The target is a LytTR family DNA-binding domain-containing protein from Bacillales, or one domain of it: MKVEEKSGKLIVKKRNKIILVNLNEIVYIERTGTNSVINTFVEEIPINITLKELENLLSEDFVRVHRSFIVNKLLLKELNTLNENTYEAVFSEEKTALVNRKLINLIW

The starting binder is a nanobody: DVQLQESGGGLVQAGGSLRLSCAASGSIDSLYIMGWWRQAPGKEREFVARILRDGSTFLADSVKGRFTISIDSAENTLALQMNRLKPEDTAVYYCFAVNSQRYWGQGTQVTVSS

The site is mostly β-strands and adjoining loops, where the target's hydrophobic Leu82 and Leu98 lie among acidic residues such as Glu30, Glu88 and Glu93. Numbering runs sequentially along each chain, not by an antibody scheme. All structures and binding effects here are computed predictions, not experimental findings.

Problem: Suppose we introduce p.Tyr32Leu in CDR1 and p.Val98Met in CDR3. Tyr32 rests against the target's Leu82 and Asn83, and Val98 against its Leu98. What happens to binding?

Solution: Predicted binding increases greatly, and this candidate becomes the current lead. Leu32 meets target Leu82 and Thr86, while Met98 reaches Phe69 as well as Leu98, plausibly through its extra length. The whole binder also shifts, bringing its Trp37 against Glu94 and its Leu52 against Asn80. Neither replacement can take sole credit.

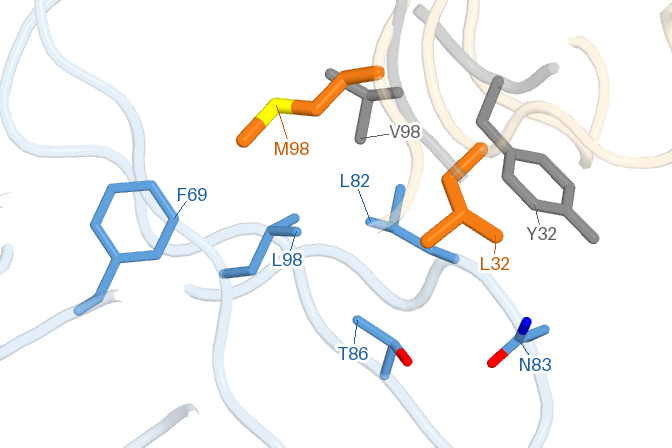
Replacements p.Tyr32Leu and p.Val98Met, with old side chains gray, new ones orange, and target residues including Phe69, Leu82 and Leu98 blue. The close-ups each come from a single predicted structure, whose polar contacts are dashed; the text goes by what most predictions agree on, which may be fewer bonds.

Problem: In CDR3, Met98 touches target Phe69 and Leu98, and the backbone of Ser100 hydrogen-bonds to target Ser68. What happens to affinity when p.Met98Leu and p.Ser100Trp are introduced?

Solution: Predicted affinity falls sharply, so the lead stands. Trp100 keeps the backbone bond and leans on target Arg67, but Leu98 of the binder misses Phe69. Losing that aromatic partner may be the cost.

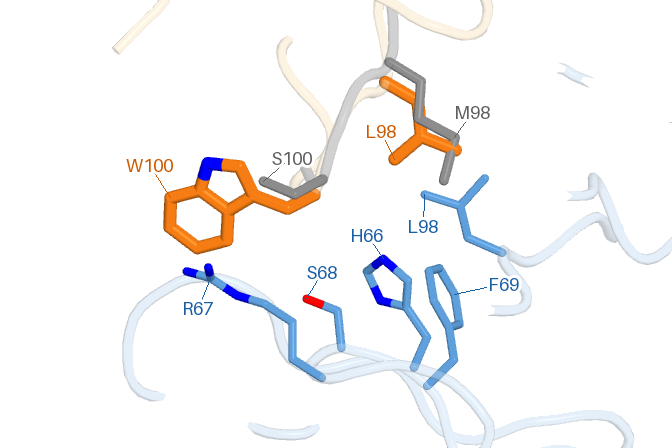
Replacements p.Met98Leu and p.Ser100Trp with target Arg67, Ser68, Phe69 and Leu98.

Problem: Leu31 in CDR1 has no lasting target contact, while Met98 spans target Phe69 and Leu98. Which direction does affinity move with p.Leu31Phe and p.Met98Val?

Solution: Steeply downward, by prediction, and both are discarded. The binder cannot be placed reliably, so there are no contacts to explain why.

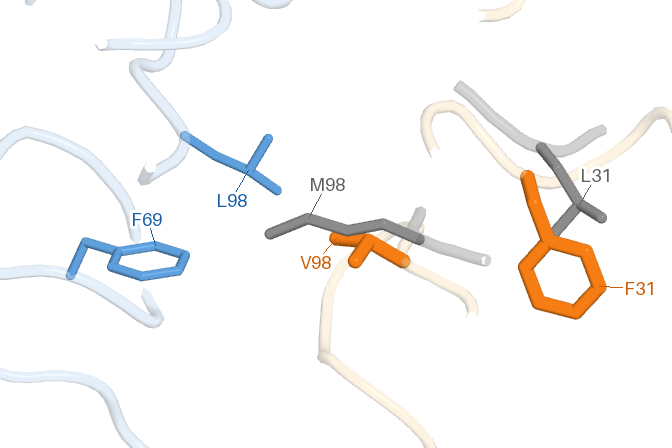
Replacements p.Leu31Phe and p.Met98Val with target Phe69 and Leu98.

Problem: Suppose we introduce p.Asp54Asn in CDR2, where Asp54 only grazes target Thr81. What happens to binding?

Solution: Modelled binding increases, and Asn54 joins the current lead. It hydrogen-bonds to the backbone of Thr81. An amide can donate a hydrogen bond where a carboxylate cannot, and shedding negative charge may also suit this acidic site.

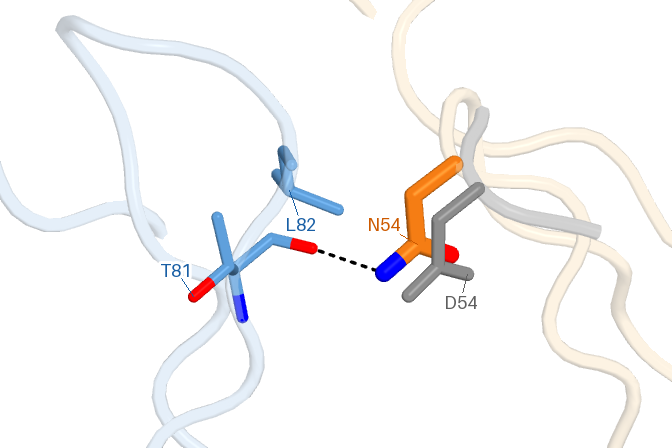
Replacement p.Asp54Asn with target Thr81 and Leu82.

Problem: Binder Leu31 still has no steady partner, and Met98 still touches target Phe69 and Leu98. What happens to affinity with p.Leu31Phe and p.Met98Leu?

Solution: Computed affinity falls, and the lead is unchanged. Phe31 finds no partner either, and leucine at 98 again loses Phe69. That recurring loss is a likely cause, although other contacts change too.

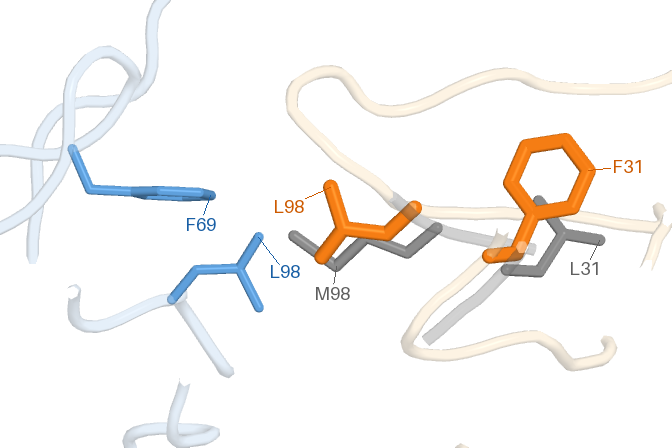
Replacements p.Leu31Phe and p.Met98Leu with target Phe69 and Leu98.

Problem: Arg53 in CDR2 just brushes target Leu82, as Asn99 in CDR3 does target Leu98. Which direction does affinity move with p.Arg53Ile and p.Asn99Lys?

Solution: Upward, by prediction, and both enter the current lead. Ile53 settles against Leu82, while Lys99 stays marginal. Binder Leu32 also gains target Leu98, and Gln101 bonds to the backbone of target Gly33. Better hydrophobic cover of Leu82 is a reasonable explanation, but the two replacements are not separated.

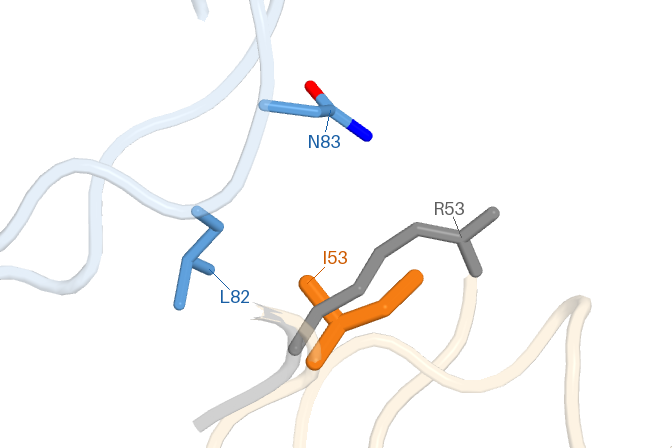
Replacement p.Arg53Ile with target Leu82 and Asn83.

Problem: Suppose p.Met98Tyr puts an aromatic ring where methionine meets target Phe69 and Leu98. What happens to binding?

Solution: Predicted binding decreases greatly, so Met98 stays. Tyr98 keeps both partners and adds a hydrogen bond to target Glu30, but binder Leu32 loses Leu82 and binder Arg102 loses its bond to Tyr28. The rigid ring probably fits only by disturbing the surrounding interface.

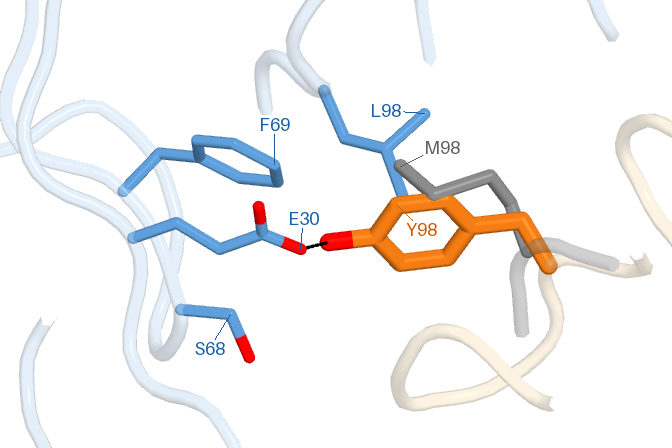
Replacement p.Met98Tyr with target Glu30, Phe69 and Leu98.

Problem: Binder Ser100 holds target Ser68 through a backbone hydrogen bond. What happens to affinity when p.Ser100Trp is introduced alone?

Solution: Predicted affinity holds about steady, and the lead keeps serine. The bond survives, and Trp100 lies against target Arg67 to no evident benefit. This points to p.Met98Leu as the likelier culprit in their earlier pairing.

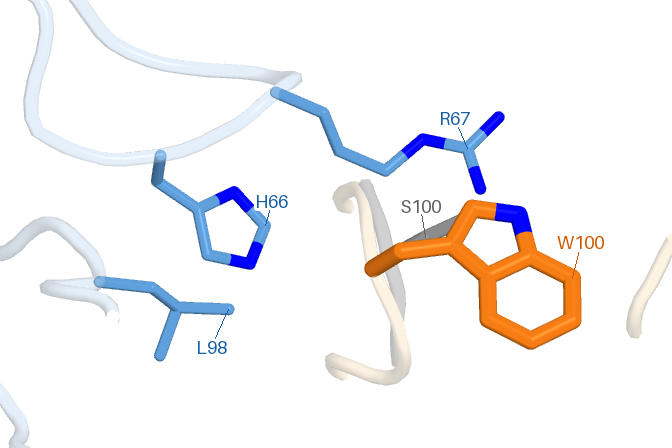
Replacement p.Ser100Trp with target His66, Arg67 and Leu98.

Problem: Ile33 in CDR1 sits against target Leu82 and Glu88, and Gln101 in CDR3 bonds to the backbone of target Gly33. Which direction does affinity move with p.Ile33Lys and p.Gln101Tyr?

Solution: Far downward in the prediction, and neither is kept. No dependable bound arrangement emerges. A charge beside Leu82 or the loss of the glutamine amide could be responsible, but both are conjecture.

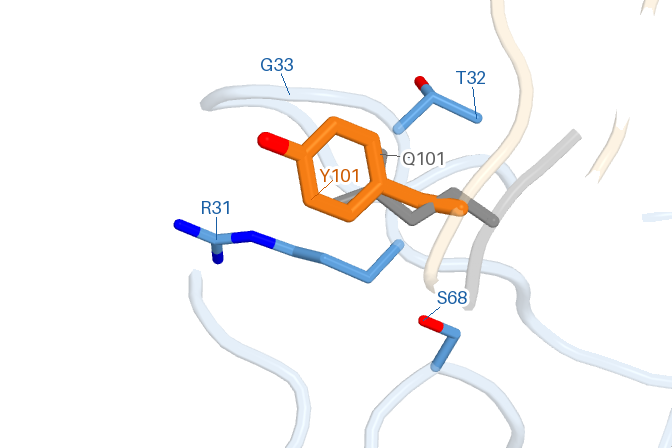
Replacement p.Gln101Tyr with target Arg31, Thr32, Gly33 and Ser68.

Problem: Suppose CDR3 receives p.Ser100His and p.Arg102Gln. Ser100 bonds to target Ser68, while Arg102 forms a salt bridge with target Glu30 and hydrogen bonds to Tyr28 and the Thr96 backbone. What happens to binding?

Solution: Modelled binding decreases sharply, and the lead stands. His100 keeps the backbone bond and touches target Arg67, but Gln102 merely rests against Glu30. Since position 100 tolerates tryptophan, the loss probably reflects glutamine lacking arginine's charge and reach.

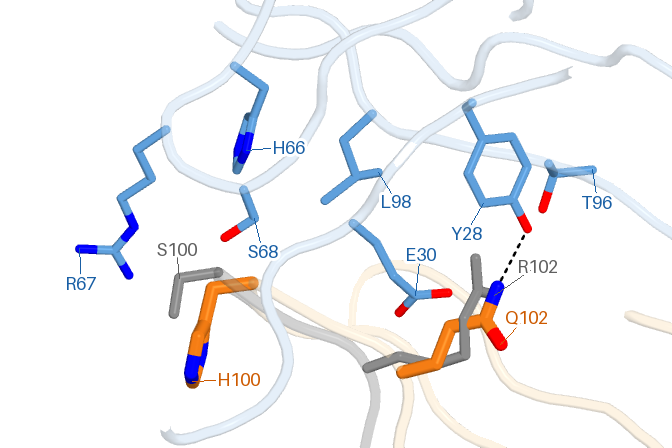
Replacements p.Ser100His and p.Arg102Gln with target Tyr28, Glu30, Ser68 and Thr96.

Problem: Binder Ile33 touches target Leu82 and Glu88, and Ser100 bonds to target Ser68. What happens to affinity with p.Ile33Leu and p.Ser100Ala?

Solution: Expected affinity falls, so both are dropped. Ala100 preserves the backbone bond, but Leu33 loses Leu82, and neighbouring Leu32 loses target Thr86. Moving the side-chain branch at 33 may loosen this patch.

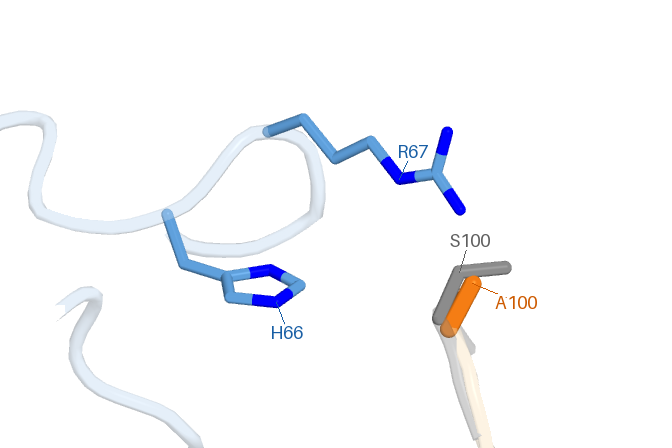
Replacement p.Ser100Ala with target His66 and Arg67.

Problem: In CDR2, Arg50 forms a salt bridge with target Glu88, and Leu52 lies on target Asn80 and Leu82. Which direction does affinity move with p.Arg50Lys and p.Leu52Thr?

Solution: Downward, as computed, leaving the lead in place. Lys50 maintains the bridge, but Thr52 loses Asn80 and binder Leu32 loses Leu82. The smaller, more polar threonine may cover this surface poorly, though lysine could contribute.

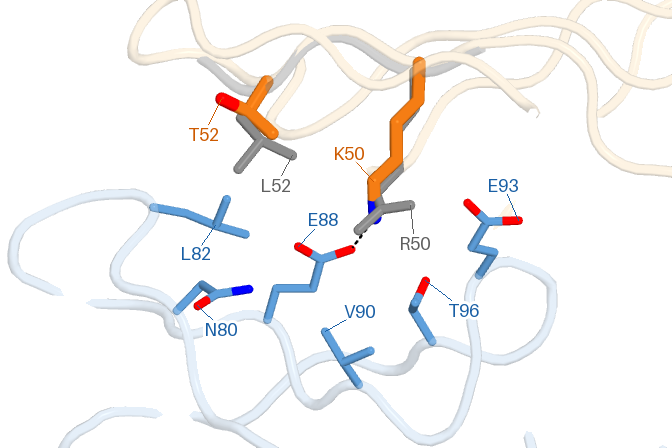
Replacements p.Arg50Lys and p.Leu52Thr with target Asn80, Leu82 and Glu88.

Problem: Suppose CDR2 receives p.Ile53Arg and p.Phe58Glu. Ile53 rests on target Leu82, and Phe58 only skims target Asn80. What happens to binding?

Solution: Predicted binding decreases greatly, and the candidate is set aside. Arg53 hardly reaches Leu82, and Glu58 sits near target Glu93. Lost packing and repulsion between carboxylates may both count.

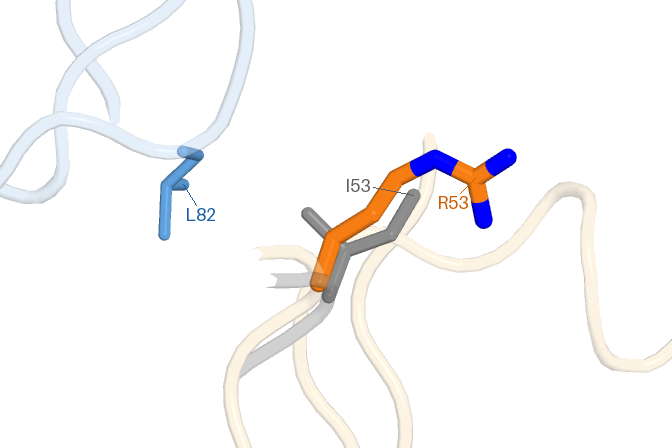
Replacement p.Ile53Arg with target Leu82.

Problem: Binder Ile33 contacts target Leu82 and Glu88, while Leu59 in CDR2 scarcely meets target Glu93. What happens to affinity with p.Ile33Phe and p.Leu59Met?

Solution: Modelled affinity falls, and the lead remains. Phe33 keeps both partners and Met59 stays peripheral, but binder Leu32 loses Thr86. The ring may crowd its neighbour, though the contacts explain little here.

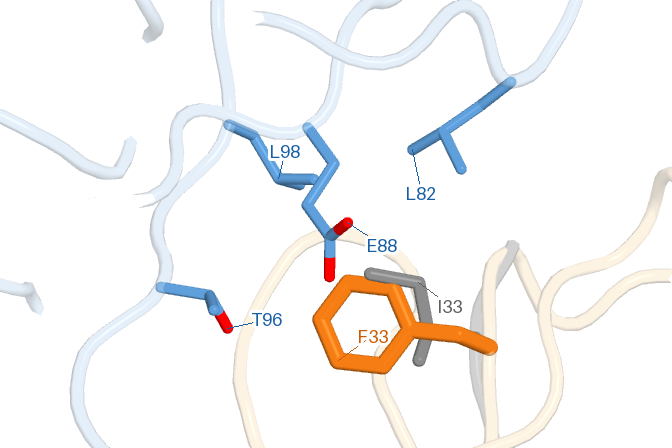
Replacement p.Ile33Phe with target Leu82 and Glu88.

Problem: Binder Ile33 lies against target Leu82 and Glu88, and Phe58 brushes target Asn80. Which direction does affinity move with p.Ile33Arg and p.Phe58Gly?

Solution: Sharply downward, by prediction, and neither is retained. The modelled complex is too uncertain to read. Both candidates with a positive charge at 33 fare this way despite nearby Glu88, although each carries a second replacement.

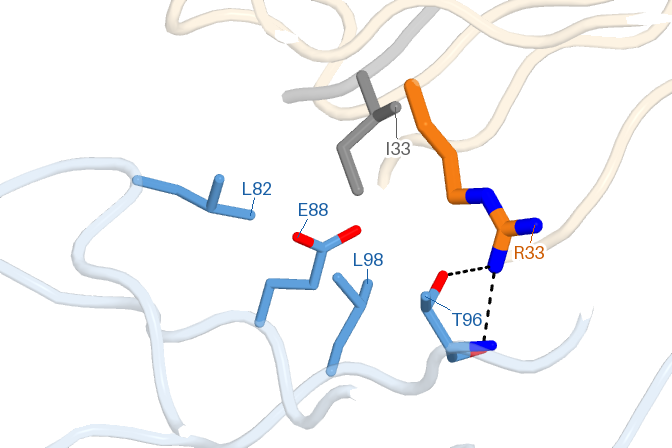
Replacement p.Ile33Arg with target Leu82 and Glu88.

Problem: Suppose we combine p.Ile33Leu and p.Arg50Lys. Ile33 touches target Leu82 and Glu88, and Arg50 pairs with that same glutamate. What happens to binding?

Solution: Computed binding decreases, so the lead stands. Lys50 keeps the salt bridge, while Leu33 again loses Leu82. This suggests that isoleucine's shape matters, without clearing lysine.

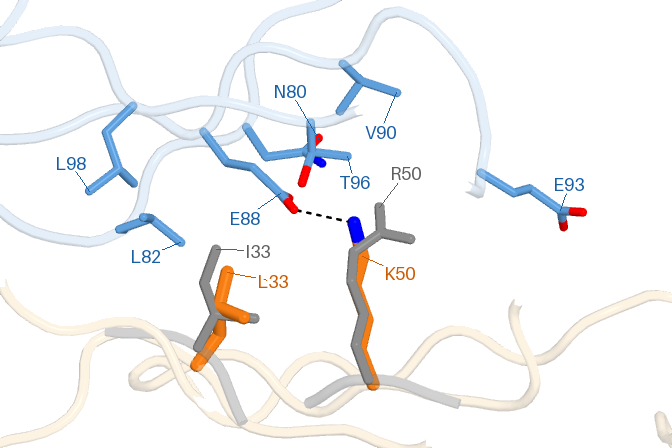
Replacements p.Ile33Leu and p.Arg50Lys with target Leu82 and Glu88.

Problem: Ser56 in CDR2 makes no persistent contact with the target. What happens to affinity when p.Ser56Thr is introduced?

Solution: Predicted affinity holds roughly steady, and serine stays. Thr56 also lacks a partner, so its extra methyl group presumably has nothing to act on.

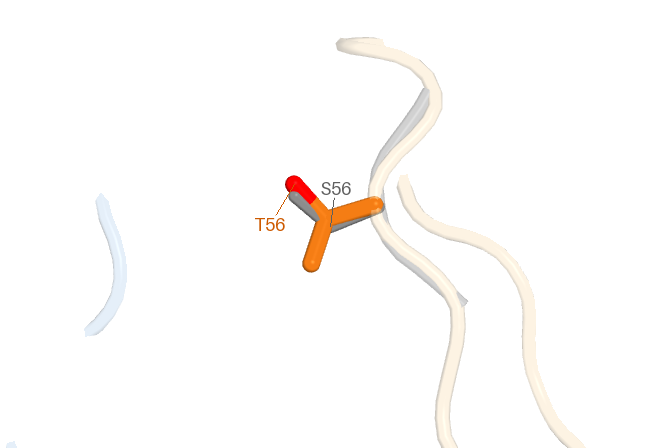
Replacement p.Ser56Thr, with no target residue near enough to draw.

Problem: Binder Leu32 touches target Leu82, Thr86 and Leu98, and binder Leu52 touches Asn80 and Leu82. Which direction does affinity move with p.Leu32Ile and p.Leu52Ile?

Solution: Far downward, as modelled, and the lead is kept. No trustworthy placement is found. Branching closer to the backbone might spoil the fit around Leu82, but no contacts are available to confirm it.

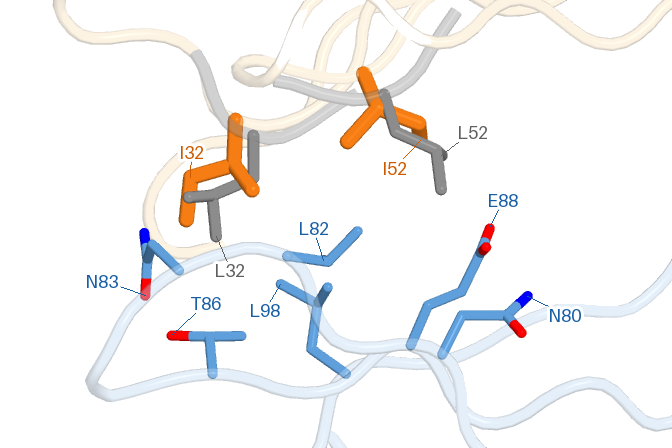
Replacements p.Leu32Ile and p.Leu52Ile with target Asn80, Leu82, Thr86 and Leu98.

The best design overall carries p.Tyr32Leu, p.Arg53Ile, p.Asp54Asn, p.Val98Met and p.Asn99Lys. It is predicted to bind far better than the start, with a confidently modelled interface.

Its sequence is: DVQLQESGGGLVQAGGSLRLSCAASGSIDSLLIMGWWRQAPGKEREFVARILINGSTFLADSVKGRFTISIDSAENTLALQMNRLKPEDTAVYYCFAMKSQRYWGQGTQVTVSS

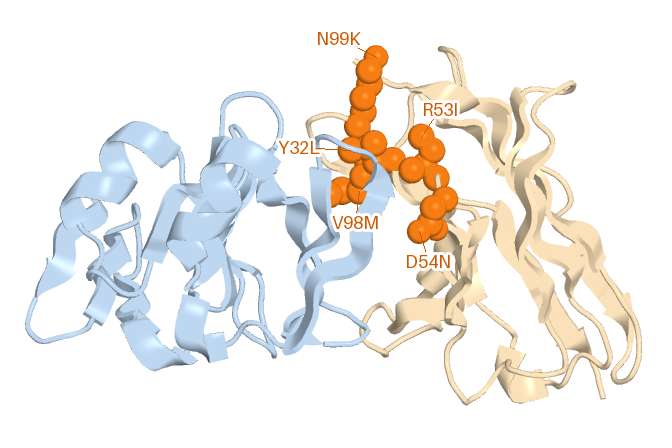
The final complex, with the target pale blue, the binder pale orange and side chains that differ from the start as orange spheres.

What, then, does this target want? The predictions favor aliphatic side chains around its Leu82, supplied by binder Leu32, Ile33, Leu52 and Ile53, and a flexible methionine at binder position 98 spanning target Phe69 and Leu98. Around these they favor polar anchors: Asn54 for the target's Thr81 backbone, Arg50 for its Glu88, and Arg102 for its Glu30, Tyr28 and Thr96 backbone. Framework Trp37 and Phe47 also meet target Glu94, but are never varied. Binder positions 56 and 100 tolerate the single replacements tried.

The predictions disfavor tyrosine at binder position 98. On the less certain evidence of paired replacements, they also argue against shorter side chains at 98, positive charge or altered shape at 33, an acid at 58, and giving up Arg102. Even exchanging leucine and isoleucine around target Leu82 appears costly, which suggests that this surface selects for shape as well as hydrophobicity.